# Mutating a nanobody against an IS110 family transposase

The target is an IS110 family transposase from Snodgrassella communis.

Target sequence: MTYVGIDVSKKTLDCCVLDADNEVYLKVQNSQGGYDELMSLLVLYDDVHVCLEATGSYWQSLVEFLAANDVRVSVENPAKIHYFAKASMLRMKSDKRDALLIADYCKAMVKRPRLLLWH

Starting nanobody, numbered sequentially along the chain: QVQLVETGGGLVQAGGSLRLSCAASGSTISGYTMGWFRQAPGKEREFVATITSSGGSAYYADSVKGRFTISRDNGKNMVYLQMHSLKPEDTAIYYCAARRGYLSIRPSAYDYWGQGTQVTVSS

The two are predicted to dock like this:
Amino acid sequence: MTYVGIDVSKKTLDCCVLDADNEVYLKVQNSQGGYDELMSLLVLYDDVHVCLEATGSYWQSLVEFLAANDVRVSVENPAKIHYFAKASMLRMKSDKRDALLIADYCKAMVKRPRLLLWH
Amino acid sequence: QVQLVETGGGLVQAGGSLRLSCAASGSTISGYTMGWFRQAPGKEREFVATITSSGGSAYYADSVKGRFTISRDNGKNMVYLQMHSLKPEDTAIYYCAARRGYLSIRPSAYDYWGQGTQVTVSS
Repeated sequence: MTYVGIDVSKKTLDCCVLDADNEVYLKVQNSQGGYDELMSLLVLYDDVHVCLEATGSYWQSLVEFLAANDVRVSVENPAKIHYFAKASMLRMKSDKRDALLIADYCKAMVKRPRLLLWH
Repeated sequence: QVQLVETGGGLVQAGGSLRLSCAASGSTISGYTMGWFRQAPGKEREFVATITSSGGSAYYADSVKGRFTISRDNGKNMVYLQMHSLKPEDTAIYYCAARRGYLSIRPSAYDYWGQGTQVTVSS
């Protein structure tokens, strides 16, 4: 599973693709042209899960586009991402990219192992 | 459980047109992303085109943009590849493929494959 964090602004999307330990960054317009450019990246991966936070209203067109293209998308509560950031990254705030934080949150929350009972 | 059969291949002169068909059986394709791939002798299988489960979006290899059109008819359980302005370089076996999920250019992303149909473009 490849996780994609998207930091949505009025005019732009800041994207981080997290594939194992590799990070790929892309910045595109928050418009149909930018969505097409994003899709050209996503088609390179077998399985993608896109995550973004429900901040403002600028994410709605992107979510409609992703859903129409059968992309798995999660719209997460900003407060959950905020508390995850505090728990994970107290000493590295100054270097933090918001798109990477969202991708890390998605990976941690989707890939959380089931409780394993010892035999 | 999804079986795919390609038809419509043949011999055509350069600049000509062909329409490939992919008939699905065993399950409806309405929940599947569909793709066309091709393989020339001695070469690896390469991406041609892919289309969303609804038919709302499509993605093409650069070498075929503007010349090929992928389409689907979910009611008839059919996928099509309309080919125009054919070139000798388009000569290959063409494969229909199906997967769950979004569009992909990677053959490894597709779970079901047809046996292929030969397209030969003469100069």

All structures and effects on binding described here are computer predictions, not measurements.

## Variant 1

Q: What happens when the binder takes T52->S/S104->R, in CDR2 and CDR3?

A: Computed binding goes down sharply. Originally, T52 rests against target N69, and S104 grazes target V43 and Y45. The variant cannot be placed reliably, so its contacts offer no explanation. The starting design remains the running best.

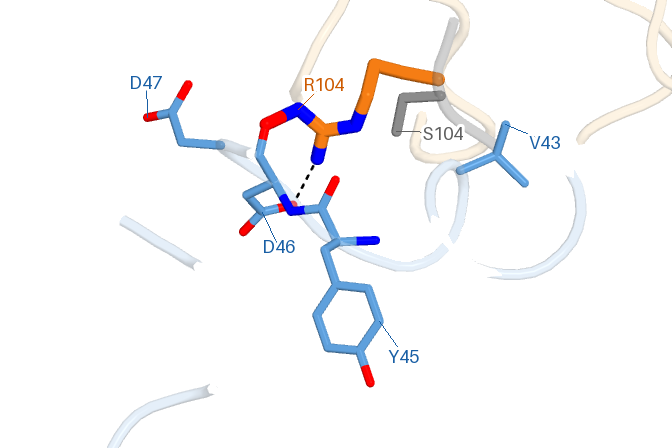
Binder S104->R near target V43, Y45, D46 and D47, with the old side chain gray, the new one orange and target residues blue. Dashes in these pictures mark polar contacts in a single prediction; a bond that most other predictions lack is treated as absent in the text.

## Variant 2

Q: How does Y102->R, trading a CDR3 ring for a positive charge, fare?

A: Computed binding falls steeply, and the mutation is dropped. Y102 lies against target L42, D47, V48 and V71 and hydrogen-bonds to nearby backbone. No dependable structure emerges with arginine, whose charge may be poorly suited to this partly hydrophobic site.

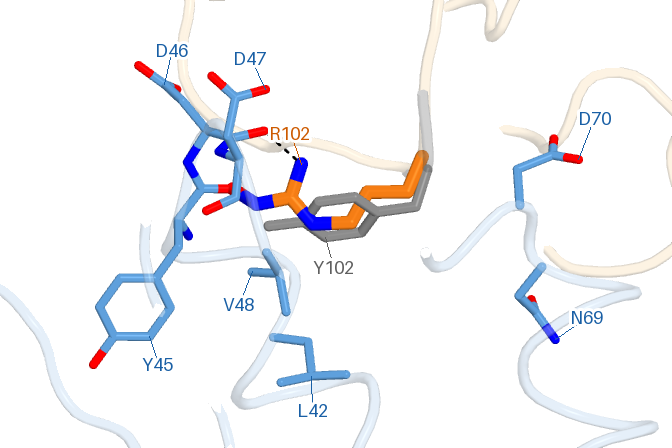
Binder Y102->R beside target L42, D47, V48 and D70.

## Variant 3

Q: What follows from S57->Y/L103->M, in CDR2 and CDR3?

A: Computed binding goes up greatly, making this the running best. S57 hydrogen-bonds to target N69, whereas the larger tyrosine bonds to target D36 and covers M39 and F65. Binder position 103 goes from brushing target V43 to packing against it, and binder Y102 shifts its contacts toward target M39 and V43. Added hydrophobic burial probably helps, though neither mutation is isolated.

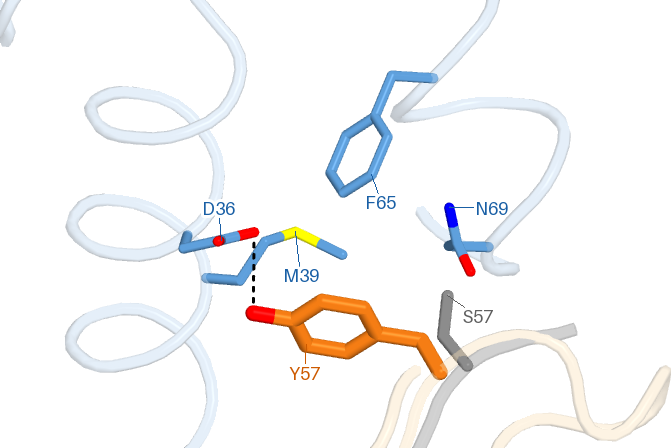
Binder S57->Y with target D36, M39, F65 and N69.

## Variant 4

Q: Where does Y57->L/I105->Y lead, removing a ring from CDR2 and adding one to CDR3?

A: It sends computed binding far down, and the pair is discarded. In the running best, Y57 meets target D36, M39 and F65, while I105 sits against target V43 and L44, its backbone bonded to that of V43. With no trustworthy structure, this variant alone cannot say which mutation is responsible.

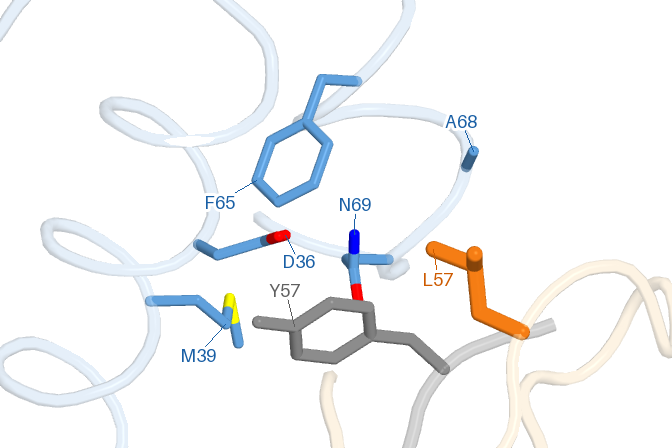
Binder Y57->L among target D36, M39, F65, A68 and N69.

## Variant 5

Q: What about S104->R/S108->D, placing opposite charges in CDR3?

A: There is a large drop in computed binding, so both serines stay. R104 keeps the bond to the backbone of target Y45 and adds a salt bridge to D46. However, D108 loses serine's bond to that same D46, and binder R99 loses its hold on target D46 and D47. A new salt bridge may not repay a disrupted polar network.

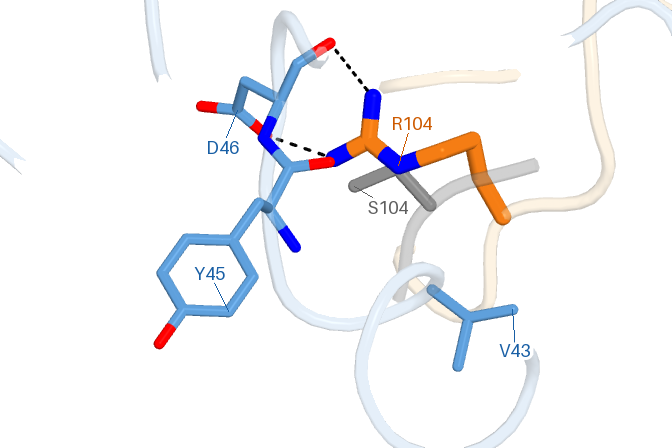
Binder S104->R next to target V43, Y45 and D46.

## Variant 6

Q: What does Y57->L do by itself?

A: Computed binding goes up, giving a new running best. Leucine gives up target D36 and F65 but nestles against M39 and N69. These contacts do not readily explain the gain. Variant 4 differs from this design only by I105->Y, which implicates that mutation, perhaps because the ring is too bulky there.

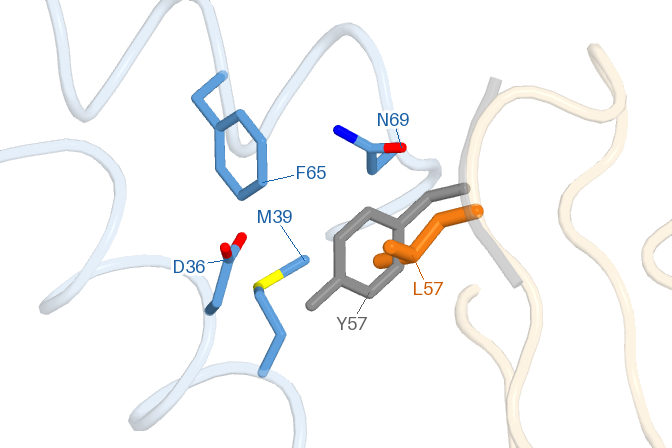
Binder Y57->L facing target D36, M39, F65 and N69.

## Variant 7

Q: How about L57->Y/Y102->N, restoring the CDR2 tyrosine and putting a small amide in CDR3?

A: Computed binding rises, and this becomes the running best. Y57 regains target D36 and F65. N102 gives up tyrosine's contacts with target M39, L42 and V43, but hydrogen-bonds to the backbone of D46 and V48 while retaining V71 and D70. Only Y102->N separates this design from variant 3, so asparagine earns the credit, plausibly by satisfying exposed backbone groups.

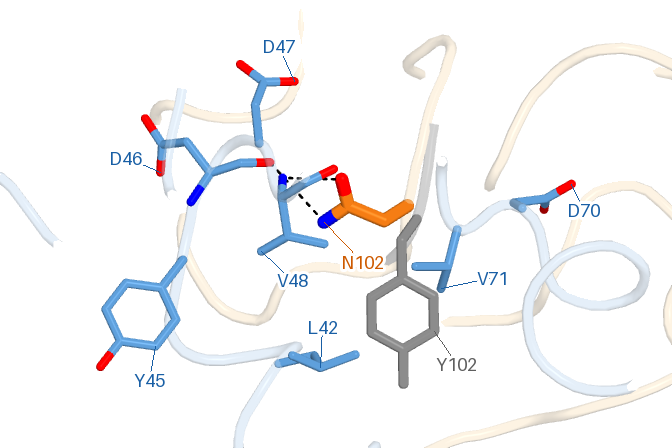
Binder Y102->N amid target L42, D46, V48, D70 and V71.

## Variant 8

Q: What is the effect of T33->Y in CDR1?

A: Computed binding goes down a long way, so threonine is kept. T33 hydrogen-bonds to target D70. The much larger tyrosine may not fit, although the predicted complex is too uncertain to show this.

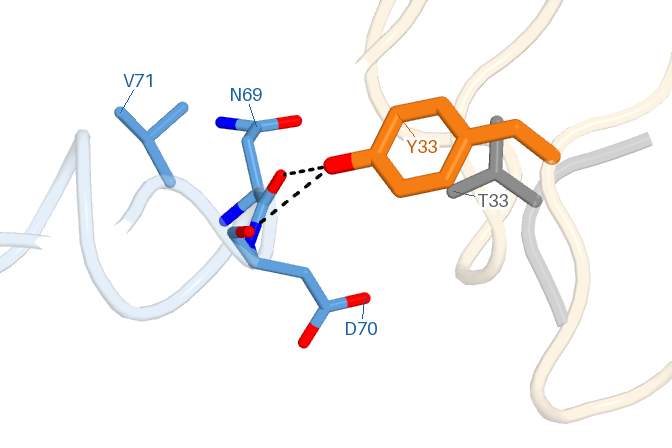
Binder T33->Y near target N69, D70 and V71.

## Variant 9

Q: How does the binder respond to Y57->D/S104->N?

A: Its computed binding drops heavily, and neither mutation stays. D57 bonds to target N69 but abandons M39 and F65, and brings a negative charge close to target D36. N104 swaps a bond to target V43 for one to D46, while binder R99 moves its salt bridge from target D47 to D46. Repulsion and lost packing are likely contributors.

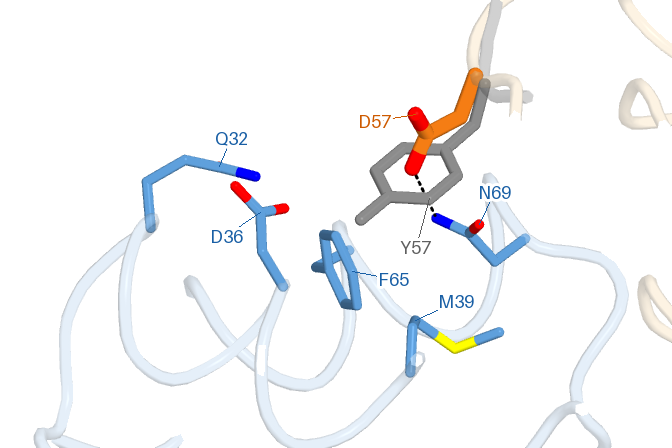
Binder Y57->D with target Q32, D36, M39, F65 and N69.

## Variant 10

Q: What comes of G56->S/R106->M, in CDR2 and CDR3?

A: Computed binding holds about level, leaving the running best in place. Where glycine only skims target N69, S56 bonds to it and to the backbone of A68. M106 still lies along target L44, Y45 and D46, but arginine's salt bridge disappears, as does the bond from binder S108 to D46. Gains and losses may cancel.

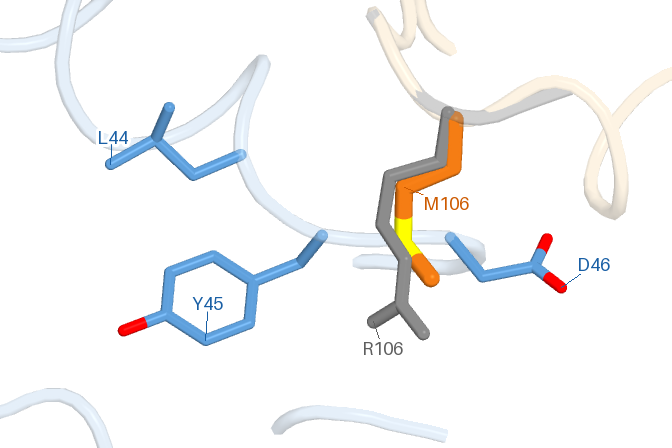
Binder R106->M alongside target L44, Y45 and D46.

## Variant 11

Q: What results from S53->L/N102->D, a hydrophobic residue in CDR2 and an acid in CDR3?

A: Computed binding goes far down, and the pair is set aside. L53 cannot make serine's side-chain bond to target D70, and binder T33 also loses its bond there. D102 sits near the similarly charged target D47. New hydrogen bonds from binder S54 and S104 apparently fail to compensate.

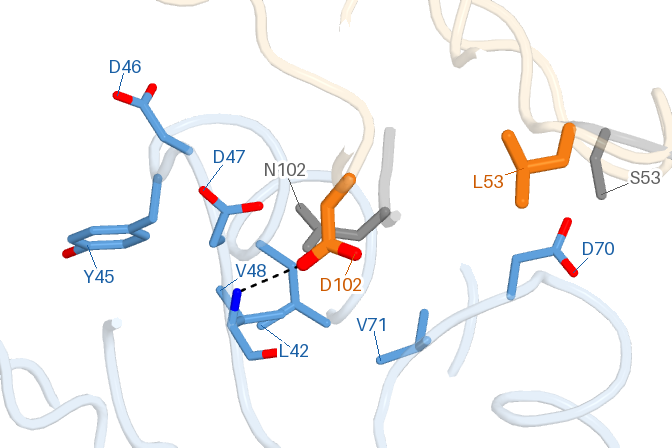
Binder S53->L/N102->D with target D46, D47, V48 and D70.

## Variant 12

Q: And T52->N/N102->G, adding an amide to CDR2 and removing one from CDR3?

A: Computed binding is essentially unchanged, and the running best stands. G102 retains only the backbone bond to target D70. N52 touches target N69 as threonine does, adding hydrogen bonds to it and to the backbone of A68, which might offset the loss.

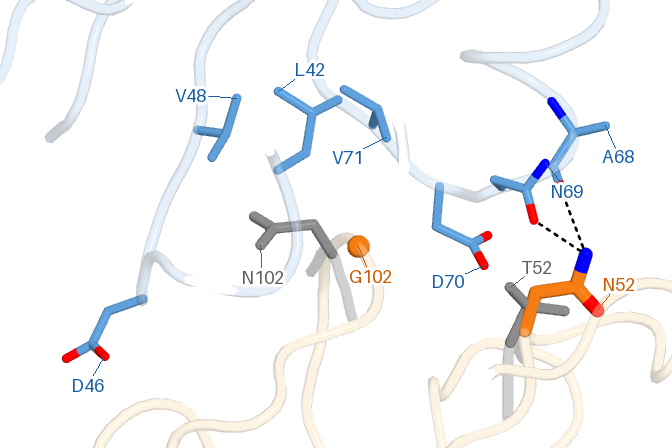
Binder T52->N/N102->G with target D46, V48, A68, N69 and D70.

## Variant 13

Q: What do the smaller side chains of Y57->N/S104->G bring?

A: Computed binding goes down, so neither is carried forward. N57 bonds to target N69 but leaves D36, M39 and F65. G104 loses serine's bonds to the backbone of target V43 and Y45, and binder M103 and R106 shed some packing. Either mutation could account for the decline.

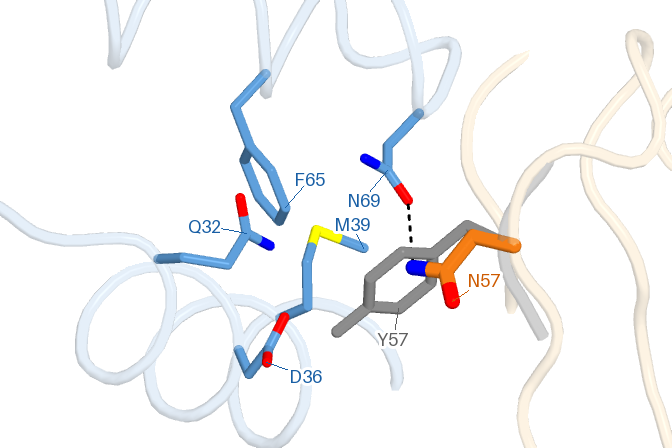
Binder Y57->N near target D36, M39, F65 and N69.

## Variant 14

Q: How does Y32->L/M103->L, in CDR1 and CDR3, turn out?

A: Computed binding barely moves, and the running best is retained. Binder position 32 has no consistent target contact with either residue. L103 leans on target M39 where methionine leans on V43, suggesting that either hydrophobic side chain can serve.

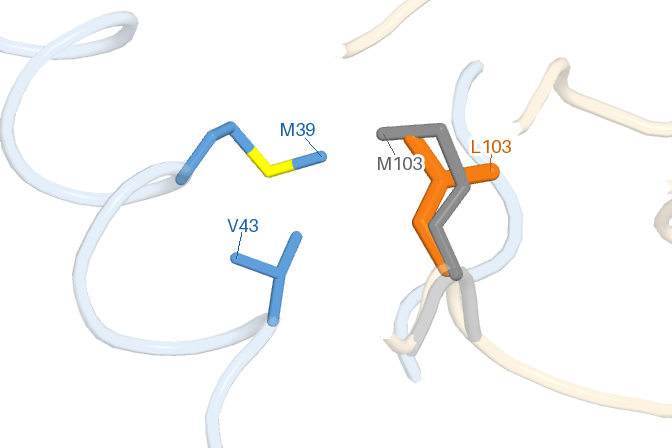
Binder M103->L beside target M39 and V43.

## Variant 15

Q: What does S53->D/G56->I do within CDR2?

A: It takes computed binding down and is not adopted. D53 keeps its backbone bond to target D70 but replaces the hydroxyl bond with a presumably repulsive charge. I56 finds no lasting contact, where glycine grazes target N69. Binder T33 also loses target D70, and binder Y57 loses target D36 and M39.

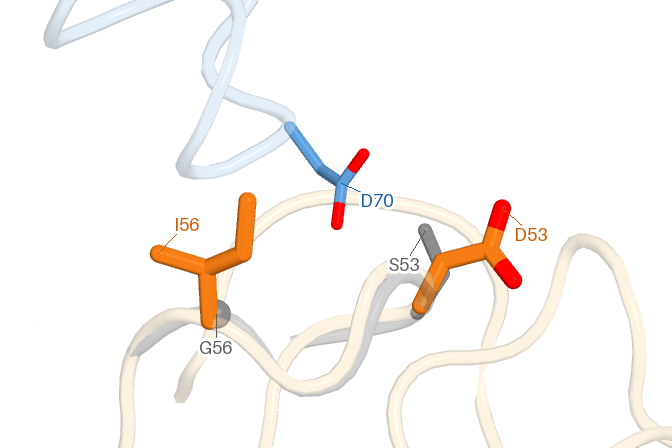
Binder S53->D/G56->I with target D70.

## What the predictions favor

The overall best is variant 7, carrying S57->Y/Y102->N/L103->M, with a confidently modelled interface and computed binding far above the start.

Final sequence: QVQLVETGGGLVQAGGSLRLSCAASGSTISGYTMGWFRQAPGKEREFVATITSSGGYAYYADSVKGRFTISRDNGKNMVYLQMHSLKPEDTAIYYCAARRGNMSIRPSAYDYWGQGTQVTVSS

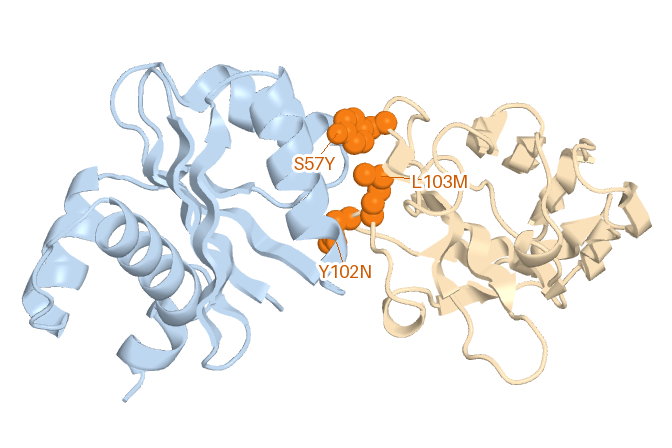
The whole final complex, with the target pale blue, the binder pale orange and side chains that differ from the start as orange spheres.

The predictions favor a CDR3 that follows the target backbone from V43 to V48. At binder position 102, a small neutral amide is preferred over tyrosine, although glycine is tolerated alongside T52->N. Methionine or leucine suits 103, serine 104 and isoleucine 105. Binder R99, R106 and S108 serve the acidic target pair D46 and D47, though methionine can replace R106 when paired with G56->S.

In the other loops, the favored designs cover target M39 with tyrosine or leucine at binder position 57, and offer target D70 the small hydroxyl side chains of T33 and S53.

The predictions argue against tyrosine at binder position 33 or 105 and arginine at 102. On the evidence of paired mutations, they also disfavor replacing S104 or putting acids at 53, 57, 102 or 108, close to the target's own aspartates.